Interviewer: The target is an ASCH domain-containing protein from Cyanophyceae, possibly just one domain of it, with this sequence: MVASNFKKQFAPLIESGQKQQTIRAPRKNRHAIAGETIQIYTGMRTKACTKLIAPDPLCVASLKIKIDGSEVSIEGVFLNELERQRLAIADGFDSYDKLASFFEPRMPFEGVLIAWGEWGPYWTAF

The starting design is an 89-residue minibinder: VTEDEIYRVLIFNLVALQRRLLGKVRDEIEKSKKSEEGKKLYEELKNHFRFLVRHAKGSSDPREAFEFMLGNFESFLSEVERVLEKLSQ

Structure prediction before any mutation:
Amino acid sequence: MVASNFKKQFAPLIESGQKQQTIRAPRKNRHAIAGETIQIYTGMRTKACTKLIAPDPLCVASLKIKIDGSEVSIEGVFLNELERQRLAIADGFDSYDKLASFFEPRMPFEGVLIAWGEWGPYWTAF
Amino acid sequence: VTEDEIYRVLIFNLVALQRRLLGKVRDEIEKSKKSEEGKKLYEELKNHFRFLVRHAKGSSDPREAFEFMLGNFESFLSEVERVLEKLSQ
């Protein structure tokens, strides 16, 4: 059982089901893997802590992702421009440029793309 | 946990494996100081992968989508092996 915390700006998108994925850096404790449930919160370790999805959704994918400027690869396969735009929108950004700006201080970025629920509307880019 | 959820996990595991196979092809092209032909074969293989994923998404039934991906997995693997053999020549 793995808990994930989200910035408040993403909470409405997660609650509506519009955002069903997150991109995370590697960490000491592992991230969720496919077949496990994910606990999804905003405000973790604060008095404002709120669970955003109940019951806890099933992780359907946990994929290696690399982001460096205009280059994005998932499990070693680079995304074209359309796929990058779809990824950014699925992650809760208005465009790939906005997602790239968000990750710019950490580029080259290597981590995991974690997805839950149906995720079907957003996985065709992959 | 529903049956549909299980099939979604299975589908995405197959997709992840297909992506890893494509990644191996890309690595071999880069190691071999790849020709333009190697790049062309890789793009064709990526397009085949995209086709399979898009077709599976067209099904509203995760079980049918899984069976489609599984049924096409051996053919996709054979295609990858053929490309890897050409890159080694």

Where do they meet?

Designer: Two binder helices lie across a target surface made mostly of loops and strands. It includes the target's L58 and V60, the stretch from I74 to F78, the helical E83, and the tail running through W123 to F126. All the structures and outcomes here are a model's predictions, with nothing measured in a lab.

Interviewer: Does the replacement R26P hurt the binder's binding?

Designer: No, predicted binding is essentially unchanged. R26, in the binder's first helix, rests against the target's F78, while proline makes no lasting contact. That suggests the F78 contact is dispensable. We keep the starting design.

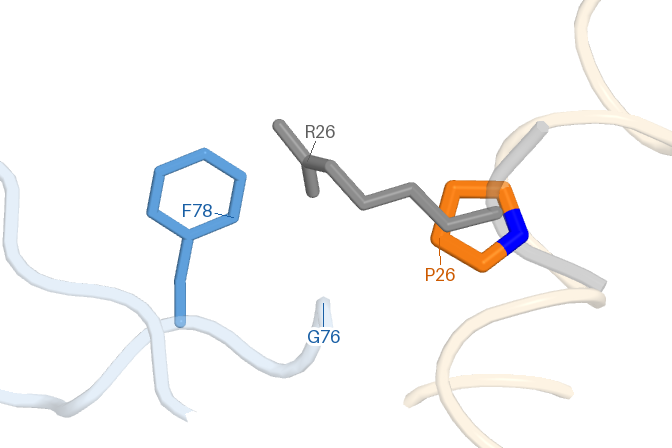
R26P beside the target's G76 and F78, with the old side chain gray, the new one orange and target residues blue. Only one of the repeated predictions is pictured each time, with dashes for its possible hydrogen bonds; the text counts only contacts that most of the models share.

Interviewer: If you tried Y42W, what would you anticipate?

Designer: A large decline in predicted binding. Y42, in the second helix, only grazes the target's G76 and V77, yet with tryptophan the model cannot place the binder confidently. The larger ring may not fit, though there are no reliable new contacts to confirm that.

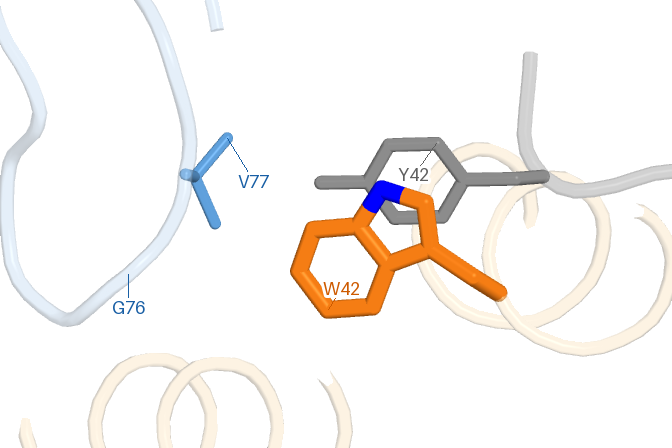
Y42W with the target's G76 and V77.

Interviewer: Would the L22F variant bind less well than the best design so far?

Designer: Yes, it is predicted to bind far less well. L22, in the first helix, packs against the target's V77, and phenylalanine leaves no convincing arrangement of the complex. Both side chains are hydrophobic, so I suspect the size or shape of the rigid ring.

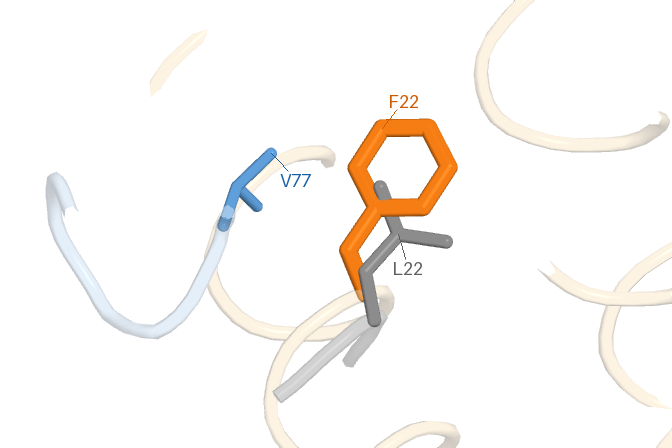
L22F with the target's V77.

Interviewer: Does R19Q weaken binding?

Designer: Yes, the prediction is weaker. R19, in the first helix, hydrogen-bonds to the backbone of the target's I74, V77 and F126, and lies against those residues and E75. With glutamine, the binder's placement becomes uncertain. A shorter polar side chain may lose arginine's reach without offering good packing in return.

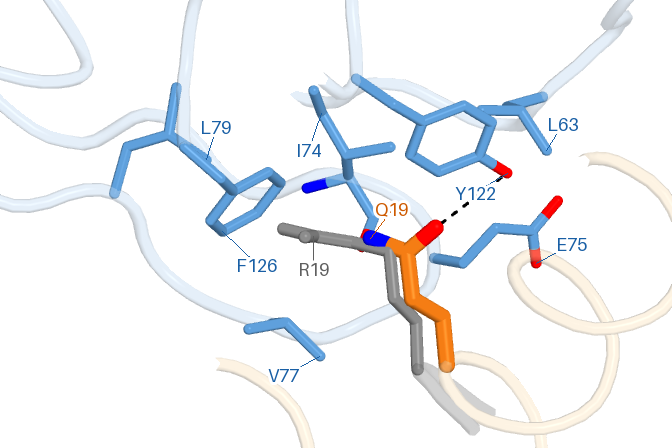
R19Q among target residues including I74, E75, V77 and F126.

Interviewer: What would you expect from R19L?

Designer: A large improvement in predicted binding. Leucine gives up arginine's hydrogen bonds and its contact with the target's I74, but still packs against E75, V77 and F126. Elsewhere, the binder's E5 picks up the target's L58. I infer that a compact hydrophobic group suits the space by V77 and F126 better than a polar one, which is costly to take out of water. This becomes the best design so far.

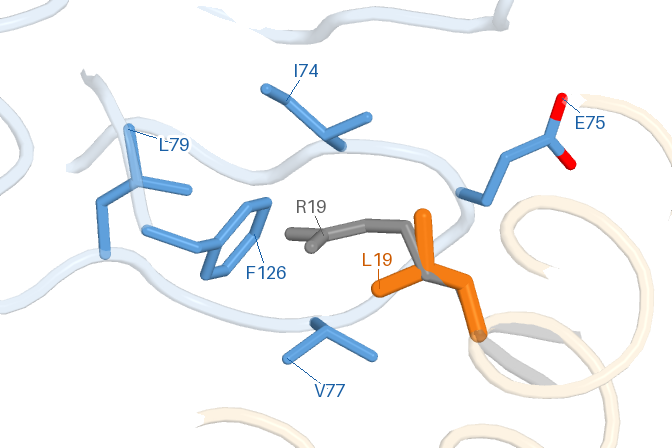
R19L with the target's I74, E75, V77, L79 and F126.

Interviewer: Would a variant with L19F and K57I bind less well than that?

Designer: Yes, much less well in the model. Phenylalanine reaches the target's I74 and keeps E75 and V77, but loses F126. K57, in the binder's second helix, packs on the target's W123 and hydrogen-bonds to its backbone, whereas isoleucine, whose side chain cannot make that bond, contacts T124 instead. Either replacement could be responsible.

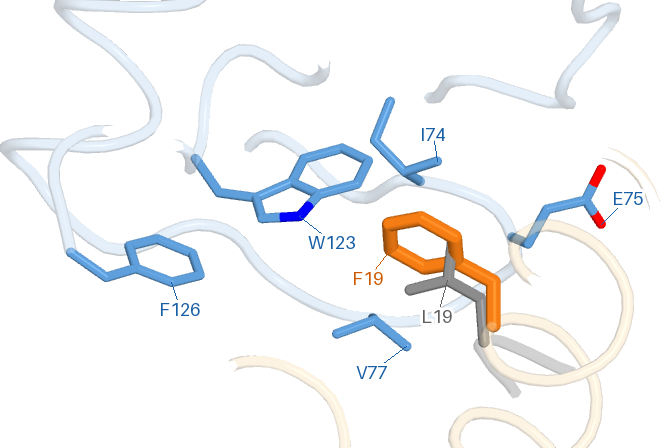
L19F with the target's I74, E75, V77, W123 and F126.

Interviewer: Does L19R together with S59H hurt binding?

Designer: Yes, predicted binding falls. Arginine restores hydrogen bonds to the backbone of the target's I74 and V77, but the binder's F49 loses the target's F126. Binder position 59, in a loop, has no steady target contact with either residue. The pair doesn't isolate arginine, but the result agrees with the earlier preference for leucine.

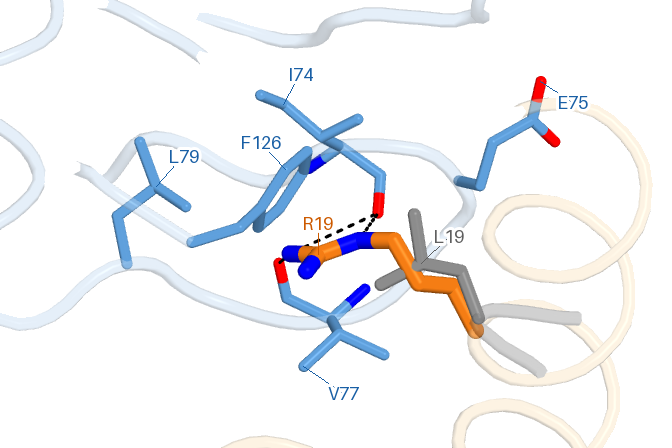
L19R with the target's I74, E75, V77, L79 and F126.

Interviewer: What do you anticipate for L22E with R26Q?

Designer: A decline in modelled binding. Glutamate still lies against the target's V77, and glutamine keeps F78 while adding a hydrogen bond to the G76 backbone. But the binder's V1 and E5 lose the target's L58, and its R50 takes over from F49 against the target's F126. A charge beside hydrophobic V77 is a plausible cost, though the two replacements aren't separated.

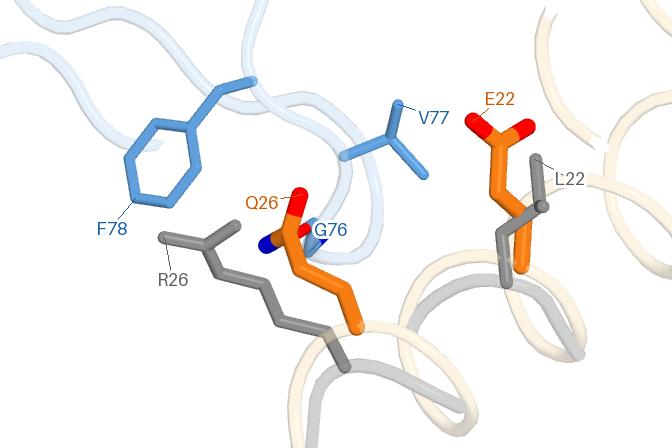
L22E and R26Q with the target's G76, V77 and F78.

Interviewer: Would E5D with S59K bind less well than the best design so far?

Designer: No, it is predicted to bind better. E5, early in the first helix, packs against the target's L58, while the shorter aspartate only brushes L58 and V60. Lysine at binder position 59, like serine, stays without a steady partner. The contacts don't explain the gain, and both replacements are carried forward.

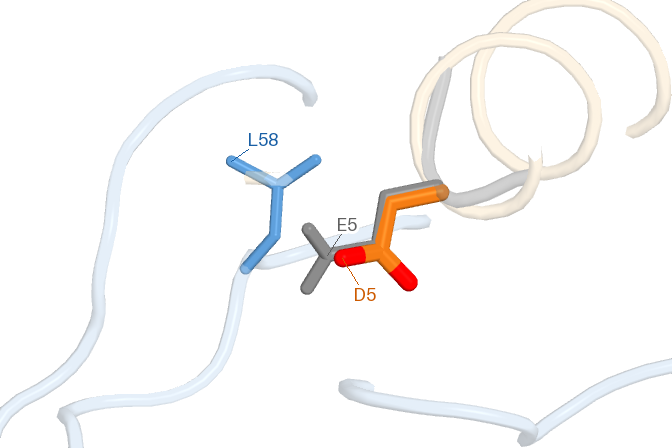
E5D with the target's L58.

Interviewer: Is R26Y harmful to binding?

Designer: No, the prediction hardly moves. Tyrosine packs against the target's F78 just as arginine does, and pairing two aromatic rings brings no evident benefit. As with proline, the position looks tolerant. Arginine stays.

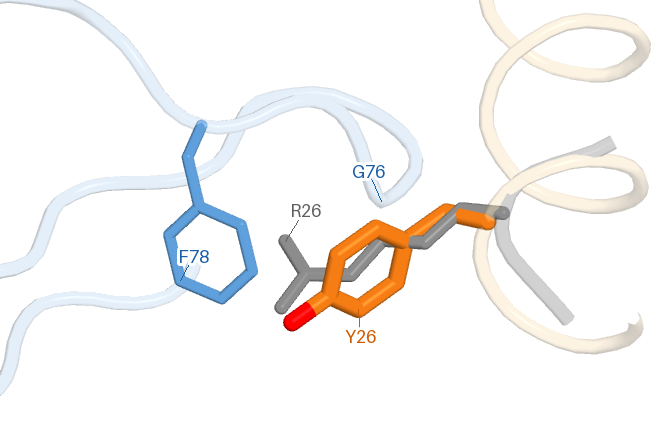
R26Y with the target's G76 and F78.

Interviewer: What would you expect if you tried V9I?

Designer: Essentially no change in computed binding. V9, in the first helix, sits against the target's L58 and V60, and isoleucine does the same. This hydrophobic patch seems to accept an extra carbon without rewarding it, so valine stays.

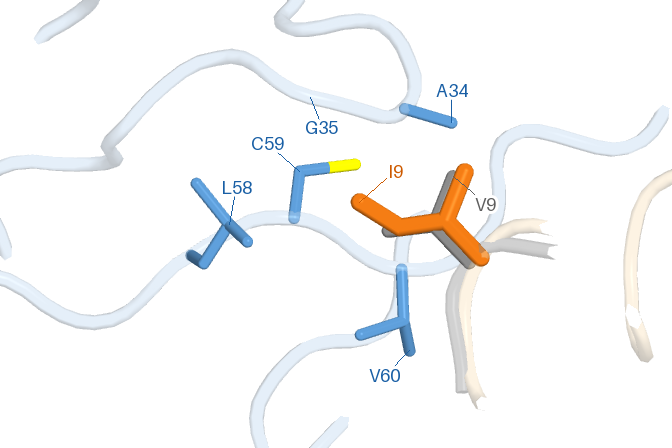
V9I with the target's A34, G35, L58, C59 and V60.

Interviewer: Would F12V with F49V bind less well?

Designer: Yes, far less well, the model predicts. F12, in the first helix, covers the target's V60, A61, W119 and G120. Valine keeps V60 and A61 but trades the others for Y122, with a backbone hydrogen bond there. In the binder's second helix, V49 still meets the target's F126, as F49 does. Shrinking both large hydrophobic side chains probably leaves the interface poorly filled, but I can't apportion the loss.

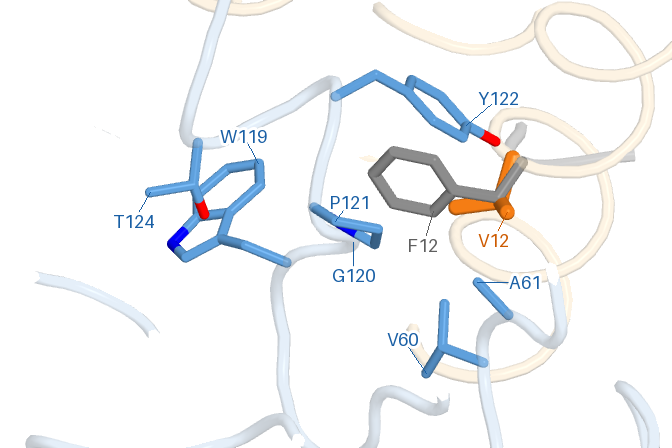
F12V among target residues including V60, A61, W119, G120 and Y122.

Interviewer: Does Y42F hurt binding?

Designer: Yes, predicted binding drops. Removing the hydroxyl ends tyrosine's light touch on the target's G76 and V77, although the binder's V53 gains the target's W123. Since tryptophan also fares badly, tyrosine's particular shape and hydroxyl may matter more than its faint contact suggests.

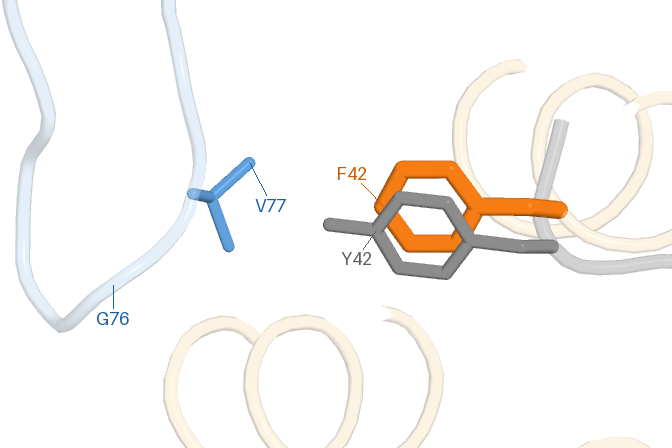
Y42F with the target's G76 and V77.

Interviewer: What outcome would you anticipate for K46Q with F49M?

Designer: A steep predicted decline. K46, in the second helix, only skims the target's V77 and F78, while glutamine packs on V77 and hydrogen-bonds to the F78 backbone. Methionine keeps the contact that F49 makes with the target's F126. Those contacts don't account for the drop. Both variants that remove F49 fare much worse, hinting that its ring matters, but neither changes it alone.

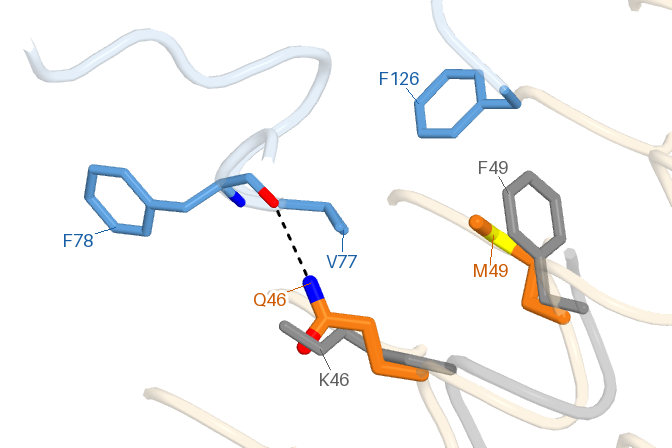
K46Q and F49M with the target's V77, F78 and F126.

Interviewer: Would F12M with G23S bind less well than the best design so far?

Designer: No, the model expects it to bind better. Methionine holds the target's V60 and A61 while letting go of W119 and G120. Further along the first helix, G23 barely reaches the target's V77, whereas serine packs against G76. A flexible hydrophobic chain may fit more easily, and serine may add packing or steady the helix. Neither gets sole credit, and both are carried forward.

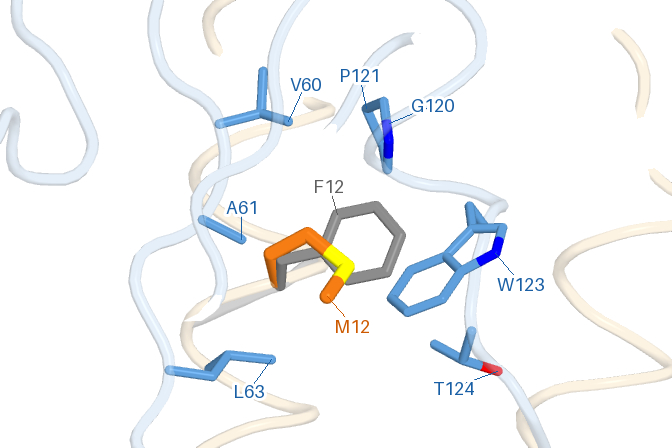
F12M among target residues including V60, A61, W123 and T124.

Interviewer: On this new background, does V9I hurt binding?

Designer: No, predicted binding is about the same. Valine here contacts the target's A34, G35, L58 and V60. Isoleucine keeps only A34 and V60, and the binder's R8 slips off the target's V60. The position seems to tolerate either branched side chain, and we keep valine.

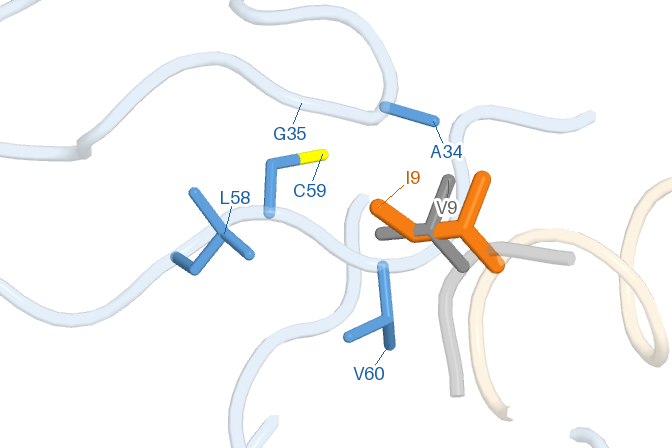
V9I beside the target's A34, G35, L58, C59 and V60.

Interviewer: What would you expect from K46L?

Designer: An improvement in predicted binding. Lysine brushes the target's V77 and F78, and leucine brushes only V77. Elsewhere, the binder's V9 loses the target's G35, and its R54 loses a hydrogen bond to the target's F126 backbone. So added contact is not the explanation. Perhaps an uncharged, helix-favoring side chain sits better near this hydrophobic surface. This is now the best design so far.

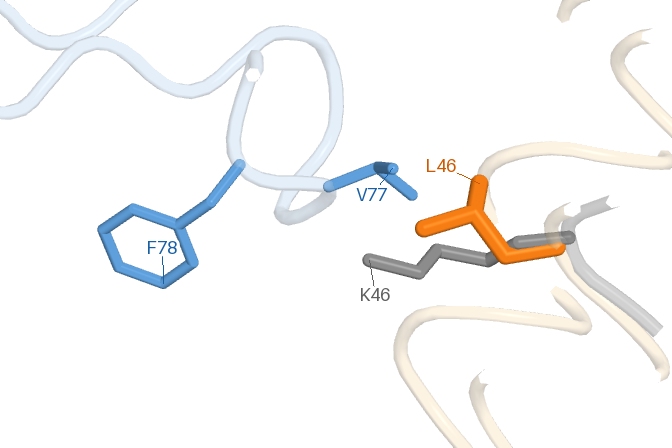
K46L with the target's V77 and F78.

Interviewer: Would D5I with R50Y bind less well?

Designer: Yes, far less well by prediction. Isoleucine contacts the target's L58, as aspartate does here. R50, in the second helix, forms a salt bridge with the target's E83. Tyrosine instead hydrogen-bonds to E83 and packs against it and F126. The binder's V53 gains the target's W123, while its R8 and V9 lose the target's V60 and L58, respectively. Losing the charge pair is a plausible cause, but D5I could contribute.

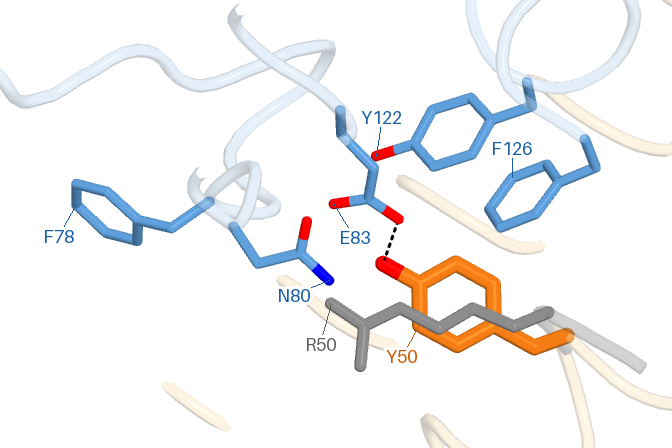
R50Y with the target's F78, N80, E83, Y122 and F126.

Interviewer: Does D5S with N13S hurt binding?

Designer: No, modelled binding stays about level. Serine at binder position 5 keeps the contact with the target's L58. N13, also in the first helix, just grazes the target's A34, and serine loses that touch. Neither the acid nor the amide appears essential, but with no gain the pair is not kept.

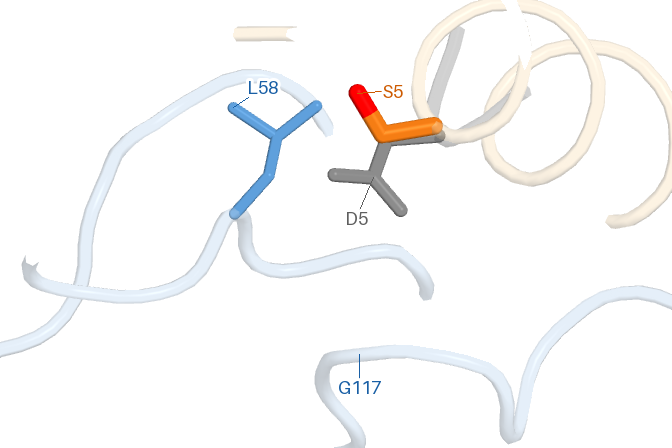
D5S with the target's L58 and G117.

Interviewer: Which design comes out best overall?

Designer: The one carrying E5D, F12M, R19L, G23S, K46L and S59K. It is predicted to bind far better than the start, with a confidently modelled interface. Its sequence is: VTEDDIYRVLIMNLVALQLRLLSKVRDEIEKSKKSEEGKKLYEELLNHFRFLVRHAKGKSDPREAFEFMLGNFESFLSEVERVLEKLSQ

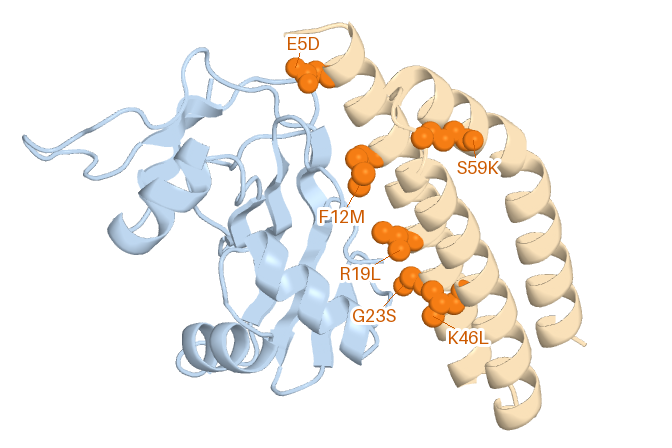
The whole final complex, with the target pale blue, the binder pale orange and side chains that differ from the start as orange spheres.

Interviewer: So what does this target want from a binder?

Designer: The predictions favor hydrophobic side chains of well-matched size. The clearest case is leucine at binder position 19, against the target's E75, V77 and F126, where it beats arginine despite giving up hydrogen bonds. Beside it, they favor leucine at 22 against the target's V77, with tyrosine at 42 and leucine at 46 nearby. Valine or isoleucine at 9 suits the target's L58 and V60, while position 26 is permissive.

Other preferences rest on paired replacements and are less certain. They include methionine at 12 over the target's V60, A61, W123 and T124, serine at 23 against its G76, phenylalanine at 49 against its F126, and lysine at 57 against its W123. The best model also keeps salt bridges from the binder's R20 and R50 to the target's E75 and E83, respectively, though the binder's R54 sits near the target's like-charged R86.

The predictions argue against glutamine or arginine at 19, phenylalanine at 22, and tryptophan or phenylalanine at 42. More tentatively, they disfavor a ring at 19, a charge at 22, shrinking 12 and 49 together, and giving up the positive charge at 50. On this surface, they favor a good hydrophobic fit over extra hydrogen bonds.